The target was holo-[acyl-carrier-protein] synthase from Thiotrichales.

Target sequence: MIIGIGIDIADQTRIRHGITKFSTRFLQRIFTPEEIASCQKYRDPTEHYAGKFAVKEALMKAIGAGLRQHVTFRDIEVLNAESGAPYITLYGIAKQIAEQRGVTHSHVSLSHSANIATAVVVLERLT

Starting binder: MDTIDIDALTDEQIIQFAKLLYRFMGRLEVPDNEVFVRVKRELKKALDAGDVEKMRELLKFSQKNDDDLQDAFALALFRWEQEQ

Here is the predicted structure of the unmutated complex.
Amino acid sequence: MIIGIGIDIADQTRIRHGITKFSTRFLQRIFTPEEIASCQKYRDPTEHYAGKFAVKEALMKAIGAGLRQHVTFRDIEVLNAESGAPYITLYGIAKQIAEQRGVTHSHVSLSHSANIATAVVVLERLT
Amino acid sequence: MDTIDIDALTDEQIIQFAKLLYRFMGRLEVPDNEVFVRVKRELKKALDAGDVEKMRELLKFSQKNDDDLQDAFALALFRWEQEQ
């Protein structure tokens, strides 16, 4: 059963300004150490940060907690499998809300075109 | 320039930007910052009351003061510019 669906679009040219201006501290407000290490392996980390940001925003929409003050960006960790496919791990309040709603599986699709990252998150309950 | 002139915004634009700022203030982990907590509380009061003059004051303050407020402001500005 599908519990929720979320989509988000992030323009990486806009997000690059935020990353450049506020460097390490700004990134640490949004991303886990593992996410930062993952992005910093690439020649242009900004594309990868924009992708993870879009996935976090899409997850927040899918779970229906977008206006709640309890779910932070760092509650939603986005890493890549060996195949390169993104996957989500939830922590803290995001994890609690997902469990309360019966979410057993999350699915992520991420696409890039020009300077736009598009993310779709599907949350499902498999019983 | 990666800034915005808050005084040039219409009342409706101020309300929209204030909502974005409040959203991103809720999504950042900001430990032990009383200024951030106070501004967040005052911004919510202003949004609930429709007090556009107070929203404008809080937006101008957040743009130029306190590192954590500026981080939340930068995220709000990012979405504002993307959604124009």

All structures and binding effects here were computed, not measured.

The first design was Q82V, in the binder's helix 4. Q82 hydrogen-bonded to the backbone of target I9 and D11 and rested against A10 and D11. Predicted affinity after the swap turned out far lower. Valine only grazed target D11, and binder L28 lost contact with target R29. A short side chain without an amide probably could not replace those hydrogen bonds. The starting binder remained the incumbent, meaning the best design so far.

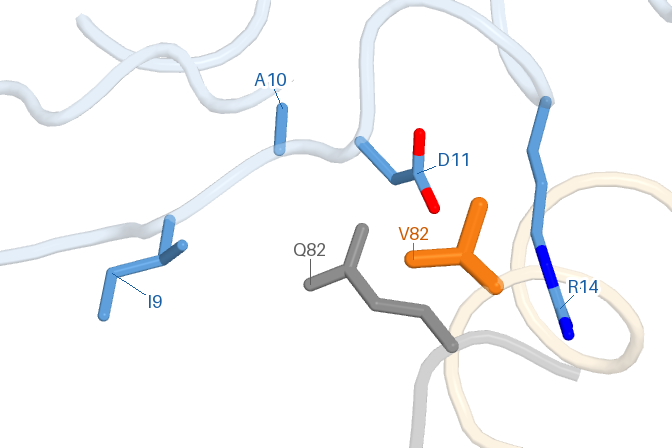
Q82V beside target I9, A10, D11 and R14, with the old side chain gray, the new one orange and target residues blue. Here and below, any dashes link polar atoms that lie close in one sampled model; a bond that most other predictions lack is treated as absent in the text.

Next came A74F, also in helix 4, where alanine touched target F22. The predicted effect on binding was neutral. The ring reached target H17, G18, F22 and F26, but hydrogen bonds from binder E29 to target T72 and from binder Q82 to target D11 disappeared. Gains and losses may have cancelled, and the swap was not kept.

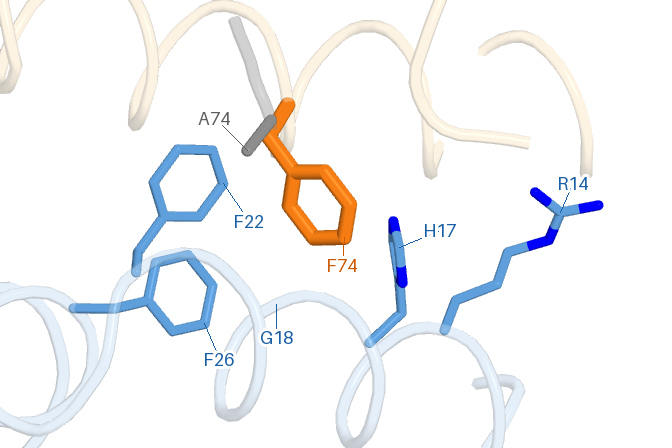
A74F with target R14, H17, G18, F22 and F26.

F24W changed a helix 1 residue that lay against target F73. According to the prediction, this variant bound far worse than the incumbent. Tryptophan kept that contact and added target E57, while binder R23 picked up target L67. These contacts did not explain the drop, though the larger ring may have fitted poorly beside a charged glutamate.

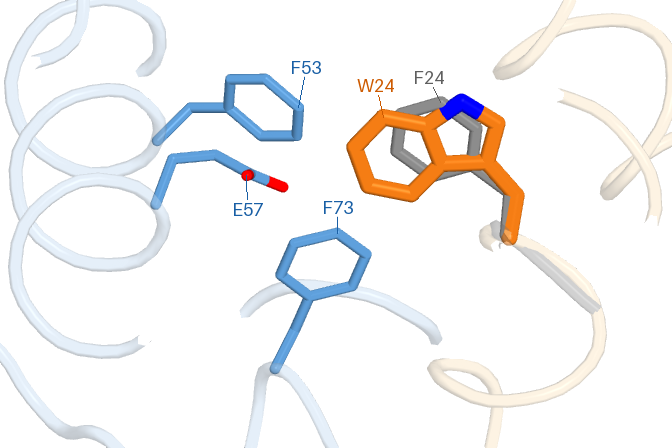
F24W with target F53, E57 and F73.

F78Y added a hydroxyl to a helix 4 ring nestled among target A10, R14, I15 and F53. With it, the modelled binder appeared to hold on about as tightly, so the incumbent stayed. Tyrosine hydrogen-bonded to the target's D11 backbone and kept R14 and F53, but gave up A10 and I15. Binder E29 also lost bonds to target T72 and R74, perhaps offsetting any gain.

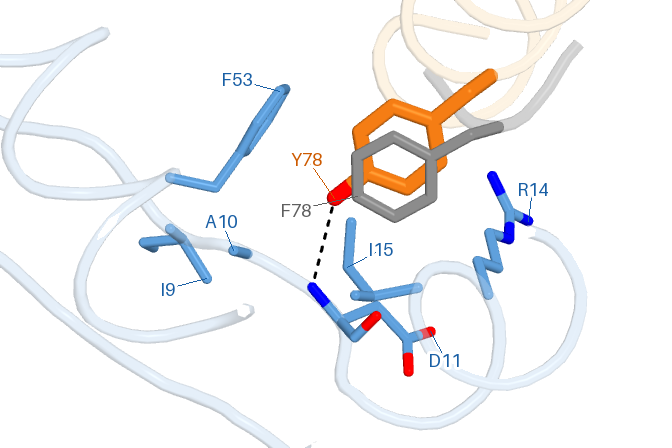
F78Y with target A10, D11, R14, I15 and F53.

E29K+Q70Y+R79I altered a loop and helix 4 together. In the loop, binder E29 hydrogen-bonded to target R29 and T72 and formed a salt bridge with R74, close to the like-charged D75. Binder Q70 had no steady partner, while R79 paired with target D8 and E57 and bonded to the I9 backbone. Computed affinity came out far lower. The binder could not be placed reliably, so there were no new contacts to read. Losing R79's salt bridges was a plausible cause, but no swap was tested separately.

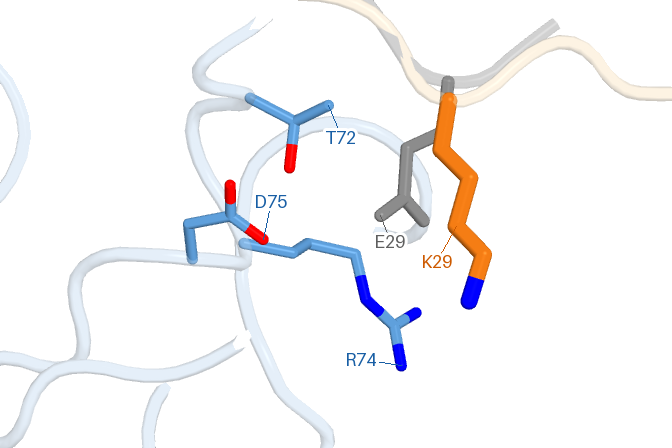
E29K with target T72, R74 and D75.

D2Y sat in the loop at the binder's N terminus, where aspartate just brushed target H17 and K21. The computed binding outlook was neutral, and the swap was dropped. Tyrosine settled against target H17, a contact that was probably too peripheral to matter.

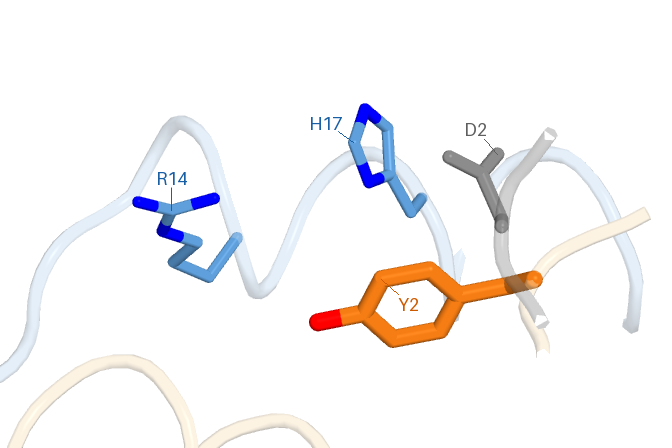
D2Y with target R14 and H17.

The next design was F24Y+E29G+K44D. Binder F24 leaned on target F73, binder E29 engaged target R29, T72 and R74 near D75, and binder K44, in helix 2, made no lasting contact. This variant was predicted to bind better and became the incumbent. Y24 retained target F73 and hydrogen-bonded to E57, G29 made a backbone hydrogen bond to target R74, and D44 formed a salt bridge with target R68. Binder Y22 gained target R68 and H70, and binder V30 replaced L28 against target R29, although binder Q82 lost its bond to target D11. The hydroxyl, the removal of an acid near target D75 and the charge reversal facing target R68 could each have helped, but none could be credited alone.

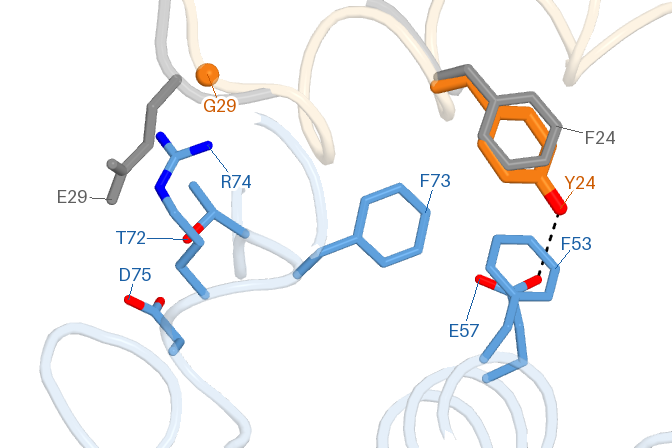
E29G and F24Y with target E57, T72, F73, R74 and D75.

On that background, A74F again replaced the alanine touching target F22. With it, the binder appeared to bind more tightly in the prediction, and the swap was carried forward. The ring contacted target R14, G18, F22 and F26, while binder L28 regained target R29 and binder L75 reached target F73. The same swap had been neutral earlier. The extra aromatic packing may have paid off here because it cost no hydrogen bonds elsewhere.

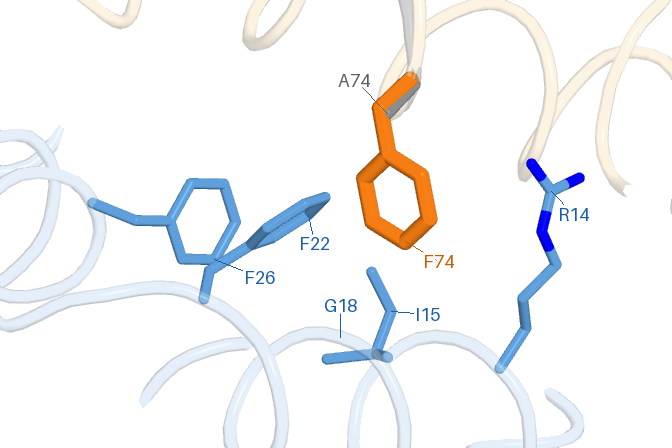
A74F with target R14, I15, G18, F22 and F26.

D68Q neutralized a helix 4 aspartate that formed salt bridges with target R25 and R29. Predicted affinity turned out lower than the incumbent's. Glutamine barely reached target R29, binder L28 and G29 lost their backbone bonds to target R74, and binder R79 sat near the like-charged target K61. The target's R25 and R29 probably needed a negative partner here, which an amide could not supply.

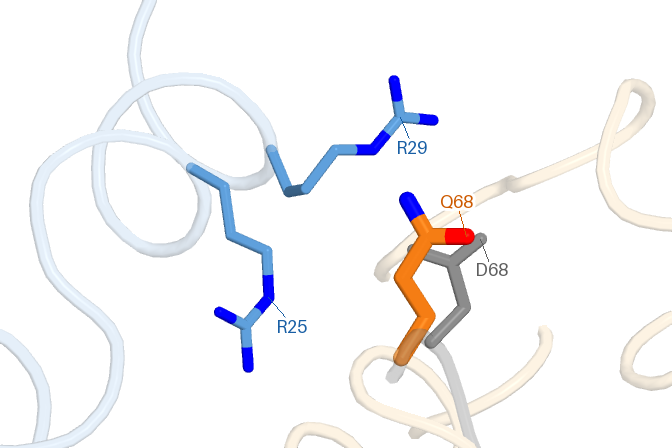
D68Q with target R25 and R29.

F78N replaced the helix 4 ring that by then touched target R14 and I15. The expected effect on binding was neutral, so F78 stayed. Asparagine kept only target R14, and binder R79 again came close to target K61. Together with the tyrosine result, this suggested that the position depended little on a hydrophobic ring.

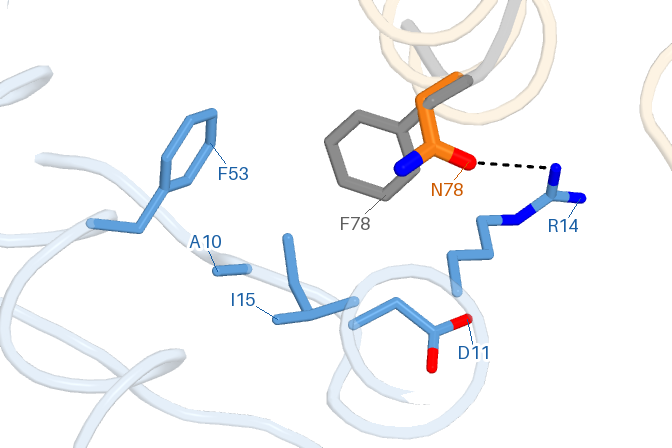
F78N with target A10, D11, R14, I15 and F53.

D71I changed a helix 4 aspartate that paired with target R25 and touched F26. According to the prediction, it bound better than the incumbent, which it replaced. Isoleucine lay against target F22, R25 and F26, and binder D67 took up a salt bridge with that arginine. Binder Q70 gained target F22 and binder D2 gained target H17, while binder F78 lost target I15. A branched hydrocarbon likely suited the phenylalanines better than a carboxylate did, especially with neighboring acids available to balance the charge.

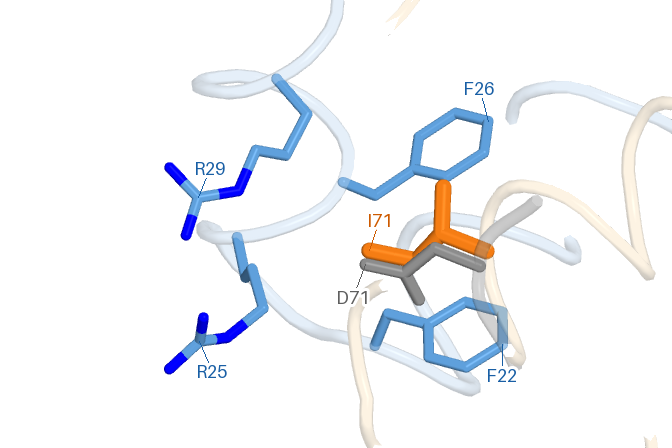
D71I with target F22, R25, F26 and R29.

D48E lengthened a helix 2 acid paired with target R68. The modelled binder appeared to bind about as tightly, and the incumbent stood. Glutamate made the same salt bridge, so the flexible arginine presumably accommodated either length.

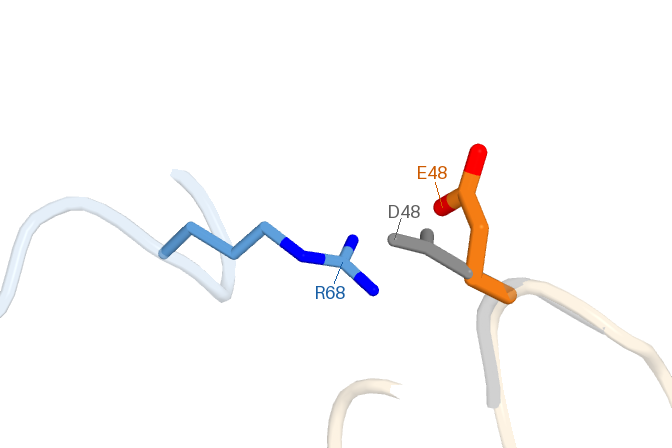
D48E with target R68.

Q70M swapped the helix 4 glutamine now resting on target F22. Computed affinity was essentially unchanged, and glutamine was retained. Methionine touched the same ring, suggesting that a more hydrophobic side chain added little without reaching a new partner.

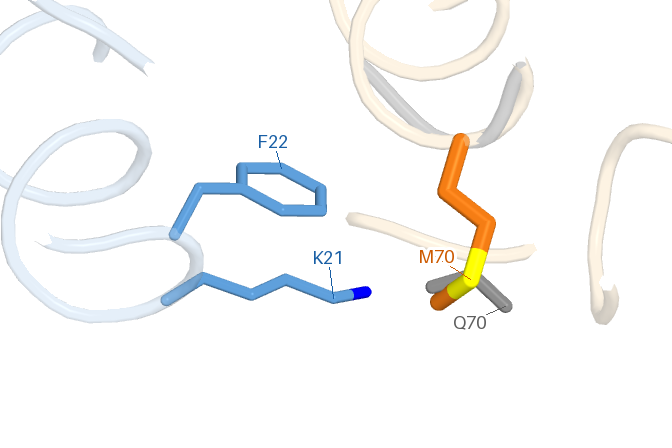
Q70M with target K21 and F22.

R27S shortened a helix 1 arginine that formed a salt bridge with target E57, contacted M60 and F73, and shared a backbone-to-backbone hydrogen bond with F73. The predicted outlook was neutral, leaving the incumbent in place. Serine lost target E57 and M60 but preserved both the packing and the bond with F73. The main chain may have mattered more here than the charge.

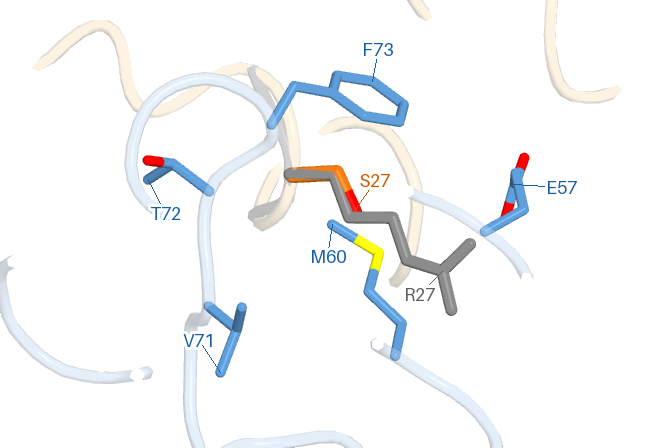
R27S with target E57, M60, V71, T72 and F73.

L47W enlarged a helix 2 residue that only skimmed target R68. By the prediction, this variant bound much like the incumbent, and it was not adopted. Tryptophan met target L67, as did binder K19, but covering that loop residue apparently offered little.

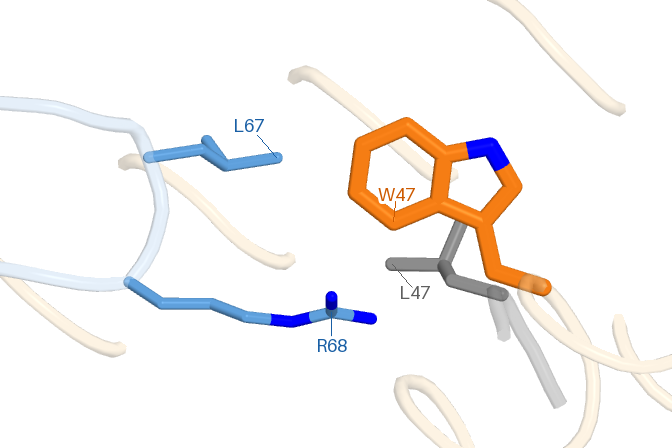
L47W with target L67 and R68.

L28F changed a helix 1 leucine that touched target R29 and F73 and made a backbone hydrogen bond to R74. With phenylalanine, the binder was expected to bind about as tightly, so leucine stayed. The ring kept both packing partners but the hydrogen bond went, along with binder V30's contact with target R29 and binder D67's salt bridge to target R25. The contacts did not explain why those losses were tolerated.

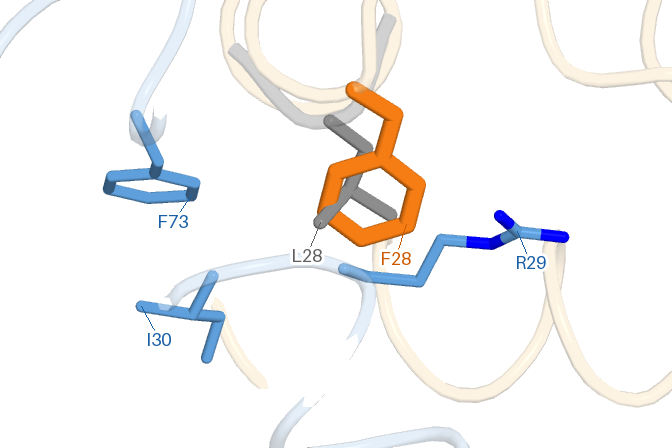
L28F with target R29, I30 and F73.

K19I replaced a helix 1 lysine in marginal contact with target L67. Predicted affinity came out about the same, and the swap was left out. Isoleucine made fuller contact with target L67, which again seemed to contribute little.

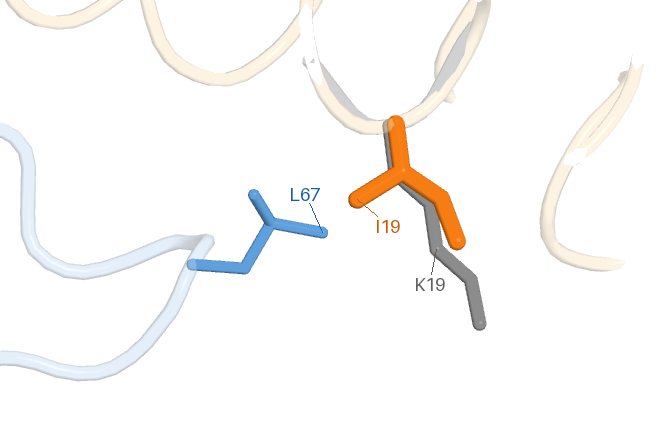
K19I with target L67.

The best design overall was F24Y+E29G+K44D+D71I+A74F. It was predicted to bind far better than the starting binder, with a confidently modelled interface.

Final sequence: MDTIDIDALTDEQIIQFAKLLYRYMGRLGVPDNEVFVRVKRELDKALDAGDVEKMRELLKFSQKNDDDLQIAFFLALFRWEQEQ

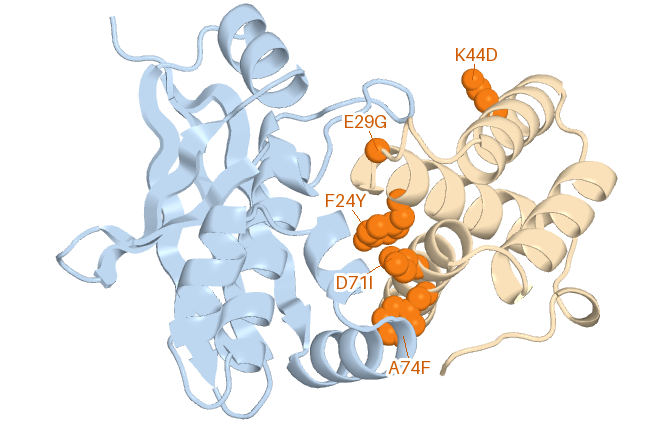
The final complex, with the target pale blue, the binder pale orange and side chains that differ from the start shown as orange spheres.

For this target, the predictions favored a hydrophobic face on helix 4 with charged and polar residues around it. Binder I71 and F74 covered target F22 and F26, with binder L75 alongside, although F74 helped only after F24Y+E29G+K44D. Binder position 68 favored an acid facing target R25 and R29, and position 82 favored glutamine's hydrogen bonding to the target backbone. Binder R79, paired with target D8 and E57, looked worth keeping but was never changed alone. Elsewhere on the binder, Y24, G29 and D44 were favored as a set, engaging target E57, R74 and R68 respectively.

The swaps to avoid, on these predictions, were Q82V, F24W, D68Q and the combination E29K+Q70Y+R79I. Binder positions 2, 19, 27, 28, 47, 48, 70 and 78 tolerated the single swaps tried without improving, so added contact alone was not enough. The clearest predicted gains came from placing hydrophobic side chains on the target's F22 and F26 while keeping acidic partners for the arginines beside them.